The site on this target, a LysR-family transcriptional regulator from Clostridia, poses a problem of mixed chemistry. Its helices present a run of glutamates, a few basic side chains and several aliphatic ones close together, so a binder has to accommodate both signs of charge as well as nonpolar surface. The binder here is a nanobody of 122 residues.

Target sequence: MEIRVLRYFLVTAREQNITKAAELLHITQPTLSRQLAALEEELGTSLFIRGNKKITLTEKGILLKRRAMEILELEEKTLEELLDKEHLVEGSAGRGDFQRVV

Starting nanobody: QVQLVESGGGSVQPGESLRLSCQASGRLSGWHSMAWYRQAPGKQRELVARITSDGLTSYGDSAWGRFTISRDNTRNTVYLQMTSLNVEDTAVYYCNGIRRLSPGSRRLKKYWGRGTQVTVSS

Here is the predicted structure of the unmutated complex.
Amino acid sequence: MEIRVLRYFLVTAREQNITKAAELLHITQPTLSRQLAALEEELGTSLFIRGNKKITLTEKGILLKRRAMEILELEEKTLEELLDKEHLVEGSAGRGDFQRVV
Amino acid sequence: QVQLVESGGGSVQPGESLRLSCQASGRLSGWHSMAWYRQAPGKQRELVARITSDGLTSYGDSAWGRFTISRDNTRNTVYLQMTSLNVEDTAVYYCNGIRRLSPGSRRLKKYWGRGTQVTVSS
Repeated sequence: MEIRVLRYFLVTAREQNITKAAELLHITQPTLSRQLAALEEELGTSLFIRGNKKITLTEKGILLKRRAMEILELEEKTLEELLDKEHLVEGSAGRGDFQRVV
Repeated sequence: QVQLVESGGGSVQPGESLRLSCQASGRLSGWHSMAWYRQAPGKQRELVARITSDGLTSYGDSAWGRFTISRDNTRNTVYLQMTSLNVEDTAVYYCNGIRRLSPGSRRLKKYWGRGTQVTVSS
């Protein structure tokens, strides 16, 4: 289960439309559909219920949405903590206090 | 050059609302993520809210239910809408961003704004 595929899952769940989610993710709809199907196969469960107008989440899909949001936030927090500060012109970080405090 | 410029800070009374703005260099889609942090006197800086380039949002414990992060690609601006403010929300609020060092680079760097003061007092 890869973090990239969890992001695909969350954007698809938010948009409730695979085609629109694929556009936002800058990948093709067949690629997104294949990645989501592979995720469901890996977990041995369905995450989506397809309707005529909108895609919704199964019970397992709702659980995954909650956990995936936590996982992705931890990734973002980890990136912020590990990344080096880039030097900025005065108006944005002119005192440098944040680099020294962190 | 890369810049993050906060605005919208000020003094308000408890229960009032305030909207902070962070204007970023370049297009917002070029930033991996944007966030608001805050630091009160004598306390450590804490996450308030984050929004990714994909529009996924997350919130720190102190912000839940009261604050909303959003983005406006037309203005290249990320907002923090704060409601139901109380005295514990008094802090300097900082814009933070993570972006690629240059187009095509895999290297990421973080950037901070200078901060904007929010004061909640009666």

All the structures are predicted, and every verdict on binding is computed from those models rather than measured. Numbering runs sequentially along each chain, without an antibody scheme, and every mutation is in the binder.

At the start, the binder's CDR2 lies against target R7, L10, V11 and R14 and reaches across to E73 and E76. CDR1 also meets target E76, while CDR3 covers L79, E80, L83 and the loop beyond them.

In the first trial, if the binder is given L56K, it is predicted to bind the target far worse. L56, in CDR2, rests against target L10 and V11, and with lysine there the model finds no reliable placement for the binder. The likely trouble is a charge brought onto a nonpolar patch, flanked by the target's own positive R7 and R14. The leucine stays.

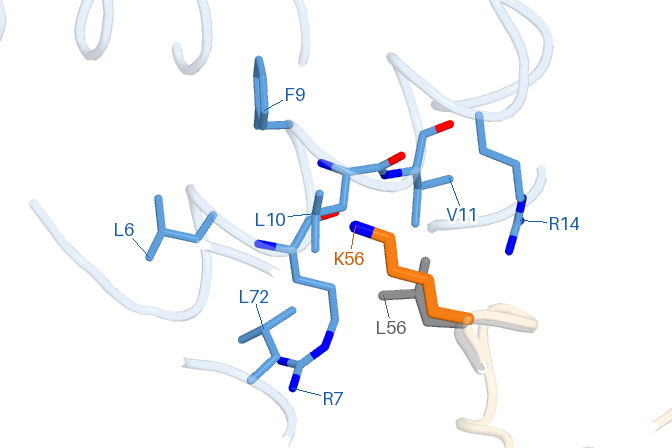
L56K, laid onto the earlier design's pose near target L10, V11, R7 and R14, with the old side chain in gray, the new one in orange and target residues in blue. Throughout, dashed lines are the polar contacts of just the one model drawn; a bond that most other predictions lack is treated as absent in the text.

The R50P variant is assessed next, and its predicted binding is far weaker than that of the best design so far. R50, also in CDR2, forms a salt bridge with target E73 and leans on E76. The proline variant cannot be placed with any confidence. Proline removes the charge and may also distort the strand, and this trial cannot separate the two effects. The arginine is retained.

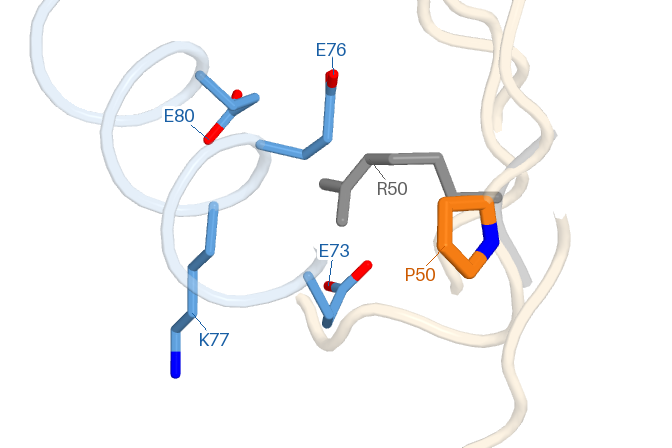
R50P, laid onto the earlier design's pose beside target E73, E76, K77 and E80.

With S29D installed, the binder is expected to bind about as well as before. Neither serine nor aspartate at this CDR1 position makes a lasting contact with the target. The pose shifts and binder Y111 leaves target E86, at no evident cost. The mutation is not carried forward.

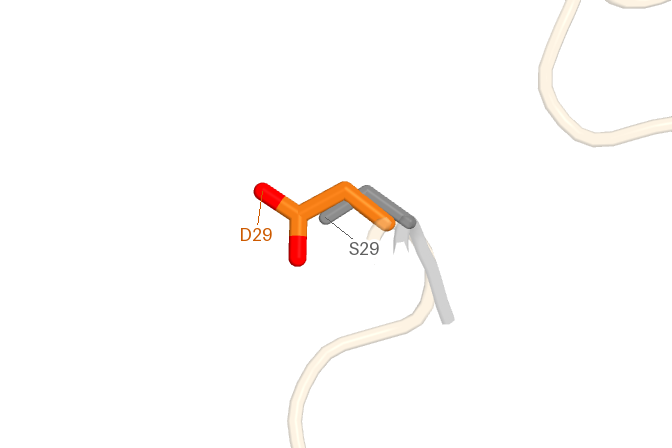
S29D, with no target residue near enough to draw.

Variant K110L behaves in the model as an improved binder. The CDR3 lysine looks well employed: it makes a salt bridge with target E80, hydrogen bonds to the backbone of E80 and L83, and backbone-to-backbone bonds with D84 and E86. Leucine gives these up and simply lies against E80, L83 and D84. The pose shifts, and target E80 gains hydrogen bonds from binder Y37 and N96 and a salt bridge from R50, while binder H32 loses target L79 and Y111 loses E86.

My inference is that leucine suits the nonpolar surface around target L83 and frees E80 for other partners, so a side chain rich in polar contacts can still be worth replacing. K110L becomes the best design so far.

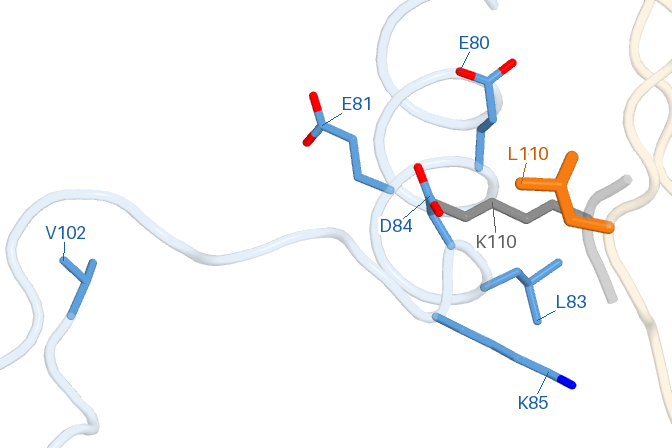
K110L, with target E80, L83, D84 and K85 around it.

D54W gives a worse binder, by prediction. D54, in CDR2, forms a salt bridge with target R7, touches V11 and makes a backbone hydrogen bond to R14. Tryptophan keeps the backbone bond and still touches R7 and V11, but cannot pair with the charge. Binder L56 also moves from target L10 and V11 to M69 and L72, and R50 loses its close fit against E73. Both the lost charge and the added bulk may contribute, and the aspartate stays.

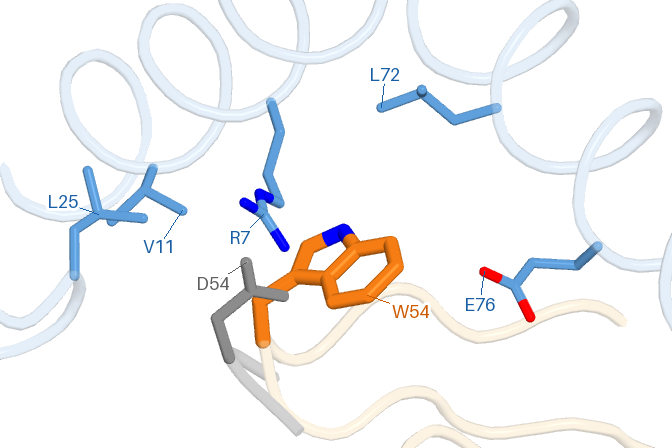
D54W, shown with target R7, V11, L25 and L72.

For D54E, the predicted outcome is essentially no change in affinity. Glutamate preserves the salt bridge to target R7, the contact with V11 and the backbone bond to R14. The site apparently has room for another methylene, but nothing is gained and the mutation is not kept.

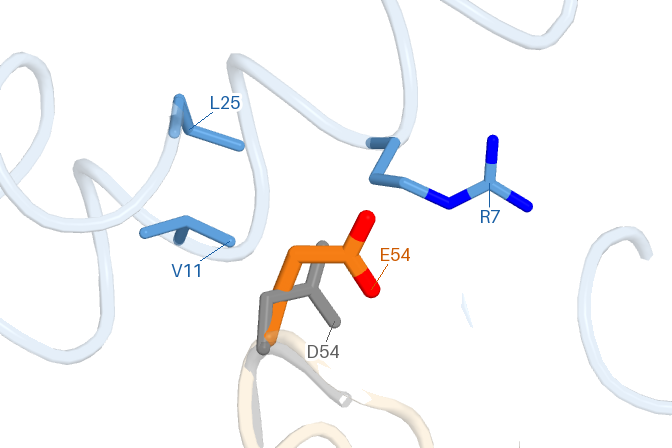
D54E beside target R7, V11 and L25.

If the binder is given I98L, it will likely bind the target no differently. I98, in CDR3, touches target L79, E80 and L83, whereas leucine reaches only L79, and binder L108 loses its own contact with L79. The contacts do not explain why this thinner coverage costs so little. Isoleucine remains.

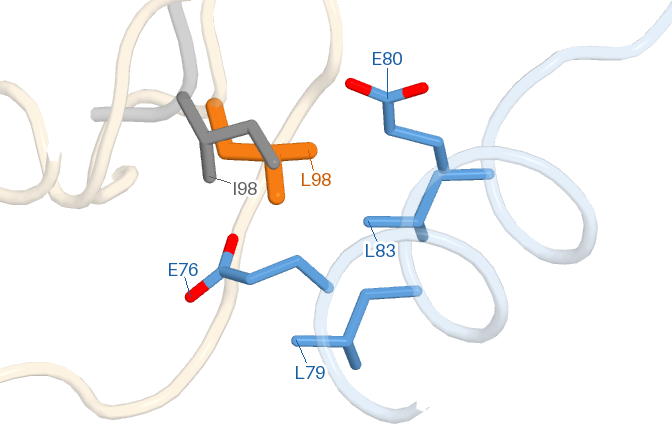
I98L among target E76, L79, E80 and L83.

Next comes D54S, whose computed binding is weaker than that of the best design so far. Serine holds the backbone bond to target R14 but loses both R7 and V11, and binder R50 again sits less closely against E73. A small and a large neutral residue both fall short here while glutamate holds level, which points to the negative charge opposite R7 as the useful feature. D54 is kept.

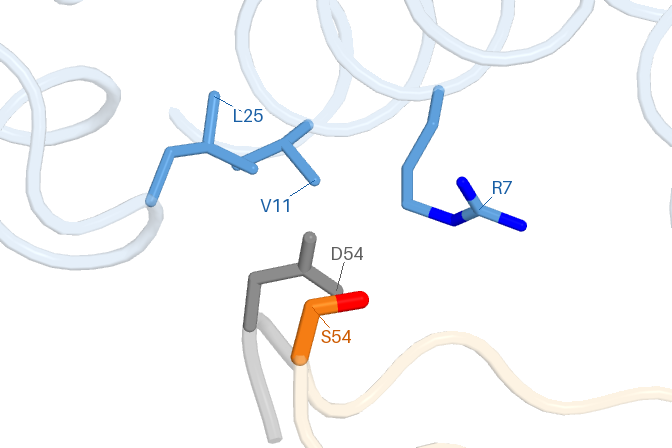
D54S, with target R7, V11 and L25 nearby.

With H32R installed, the nanobody is predicted to be a superior binder. The CDR1 histidine offers a hydrogen bond to target E76. Arginine makes salt bridges with both E75 and E76 and lies along L79, restoring a contact that this position lost with K110L. It plausibly fits because its long aliphatic stem can cover the leucine while its dependable positive charge reaches the carboxylates. H32R joins K110L in the best design so far.

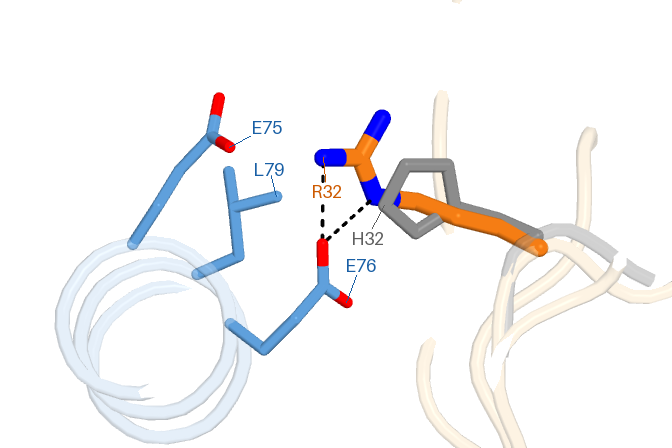
H32R facing target E75, E76 and L79.

Variant S58T behaves in the model as the equal of that double mutant. The CDR2 serine touches target E73 and hydrogen bonds to it, and threonine keeps only the touch. That bond seems to matter little, or the added methyl compensates for it. Serine stays.

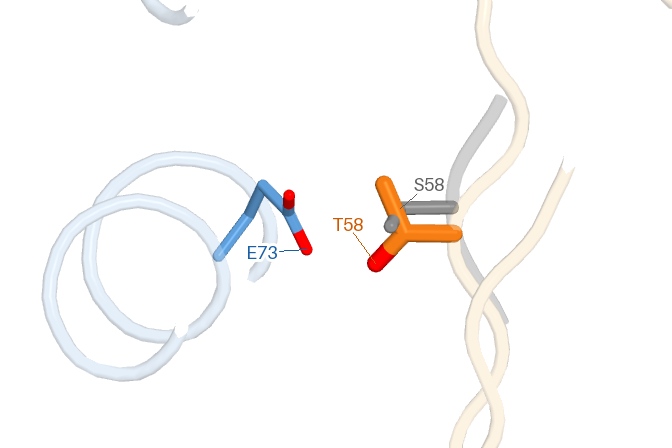
S58T next to target E73.

D54E, now tried with R32 present, brings no predicted change in binding. Both acids form the salt bridge to target R7 and the backbone bond to R14, and glutamate adds some packing against R7. Again the charge seems to count for more than the length, and aspartate is retained.

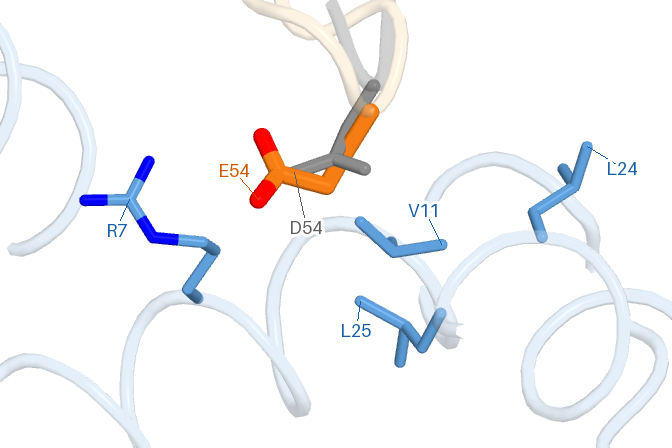
D54E with target R7, V11, L24 and L25.

For R99A, the predicted affinity is about the same. Although it follows I98 in CDR3, R99 has no persistent contact with the target, and neither does alanine. A positive charge apparently offers little just by being in a loop near acidic surface. The mutation is set aside.

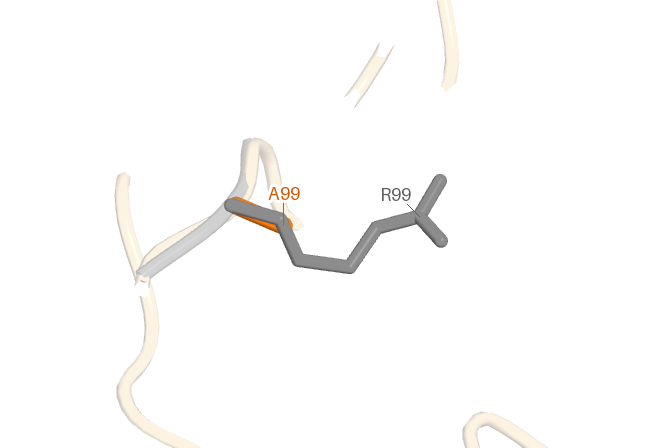
R99A, with no target residue within drawing range.

Given K109E, the binder will likely bind about as it did before. K109, in CDR3, sits close to the like charge of target K85, and glutamate turns that into a salt bridge. This looks attractive, but K85 is in a loop, where mobility and exposure to water may make an ion pair worth little. The lysine stays.

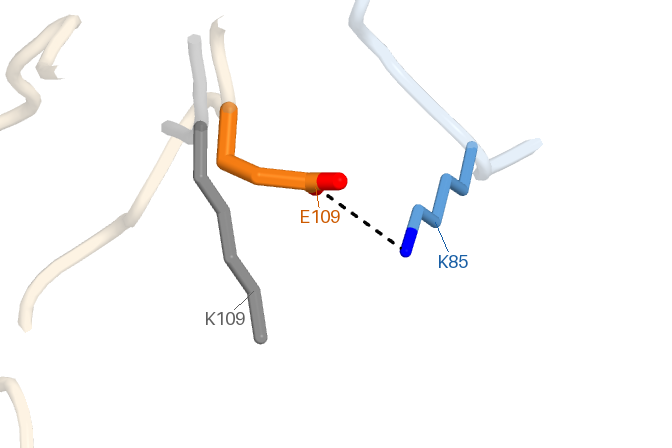
K109E alongside target K85.

S29D is assessed again, on the double mutant, and its modelled binding is on par with that of the best design so far. As before, neither side chain at this CDR1 position engages the target steadily, and serine is kept.

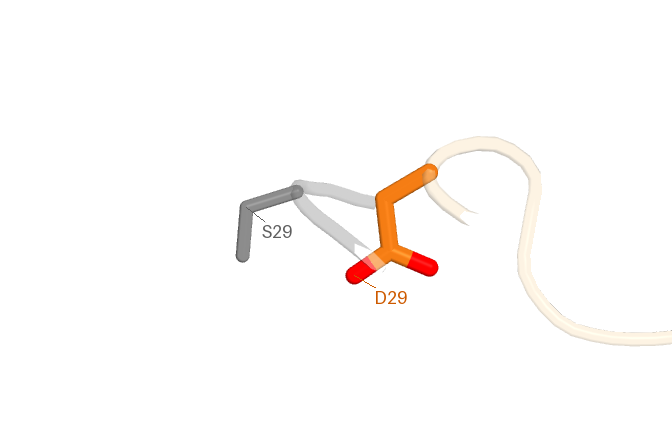
S29D, with no target residue close enough to show.

With S102A installed, the binder is expected to prove equivalent. This CDR3 position makes no regular target contact with or without its hydroxyl, so the mutation has little to act on and is not adopted.

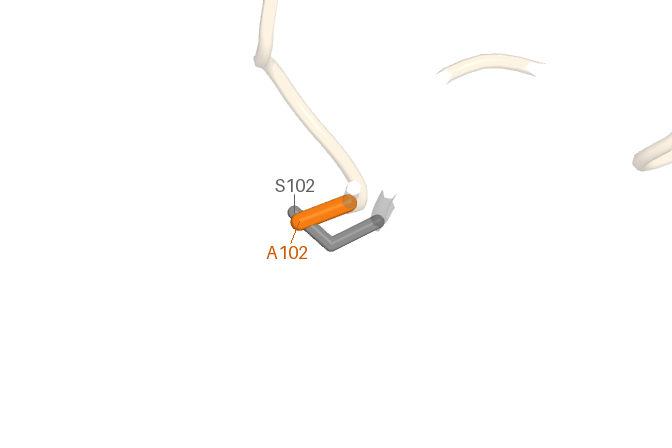
S102A, with no target residue near enough to appear.

Variant R106E behaves in the prediction much like the best design so far. Neither residue at this CDR3 position holds a contact with the target, which probably explains why even a charge reversal passes unnoticed. Arginine remains.

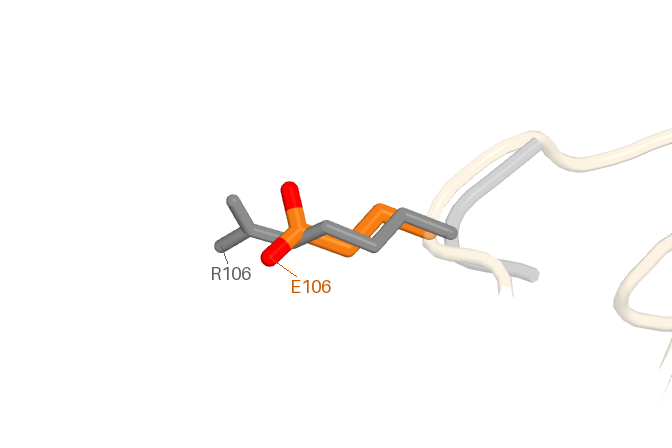
R106E, with no target residue close enough to draw.

The best design overall is the starting nanobody with K110L and H32R. It is predicted to bind far better than the start, though confidence in its modelled interface is only moderate.

Final sequence: QVQLVESGGGSVQPGESLRLSCQASGRLSGWRSMAWYRQAPGKQRELVARITSDGLTSYGDSAWGRFTISRDNTRNTVYLQMTSLNVEDTAVYYCNGIRRLSPGSRRLKLYWGRGTQVTVSS

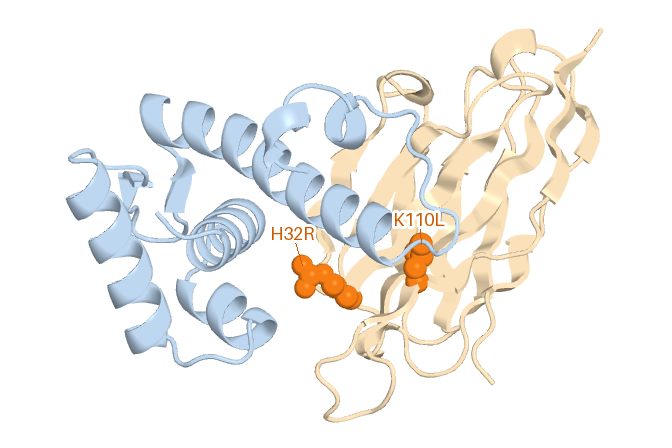
The whole final complex, with the target in pale blue, the binder in pale orange and the side chains that differ from the start as orange spheres.

Against this target, the predictions favor long basic side chains facing the glutamates: binder R32 at target E75 and E76, and R50 at E73 and E80, with Y37 and N96 also hydrogen bonding to E80. They favor an acid, either aspartate or glutamate, at binder position 54 opposite target R7. The nonpolar patches are covered by aliphatic residues: binder L56 on target L10 and V11, I98 and L108 on L79 and L83, and L110 beside L83, where leucine is preferred to lysine.

The models argue against lysine at binder position 56, proline at 50, and losing the acid at 54. They show little return from conservative swaps at 58 and 98, from pairing with target K85, or from the changes tried at 29, 99, 102 and 106, which make no steady contact with the target.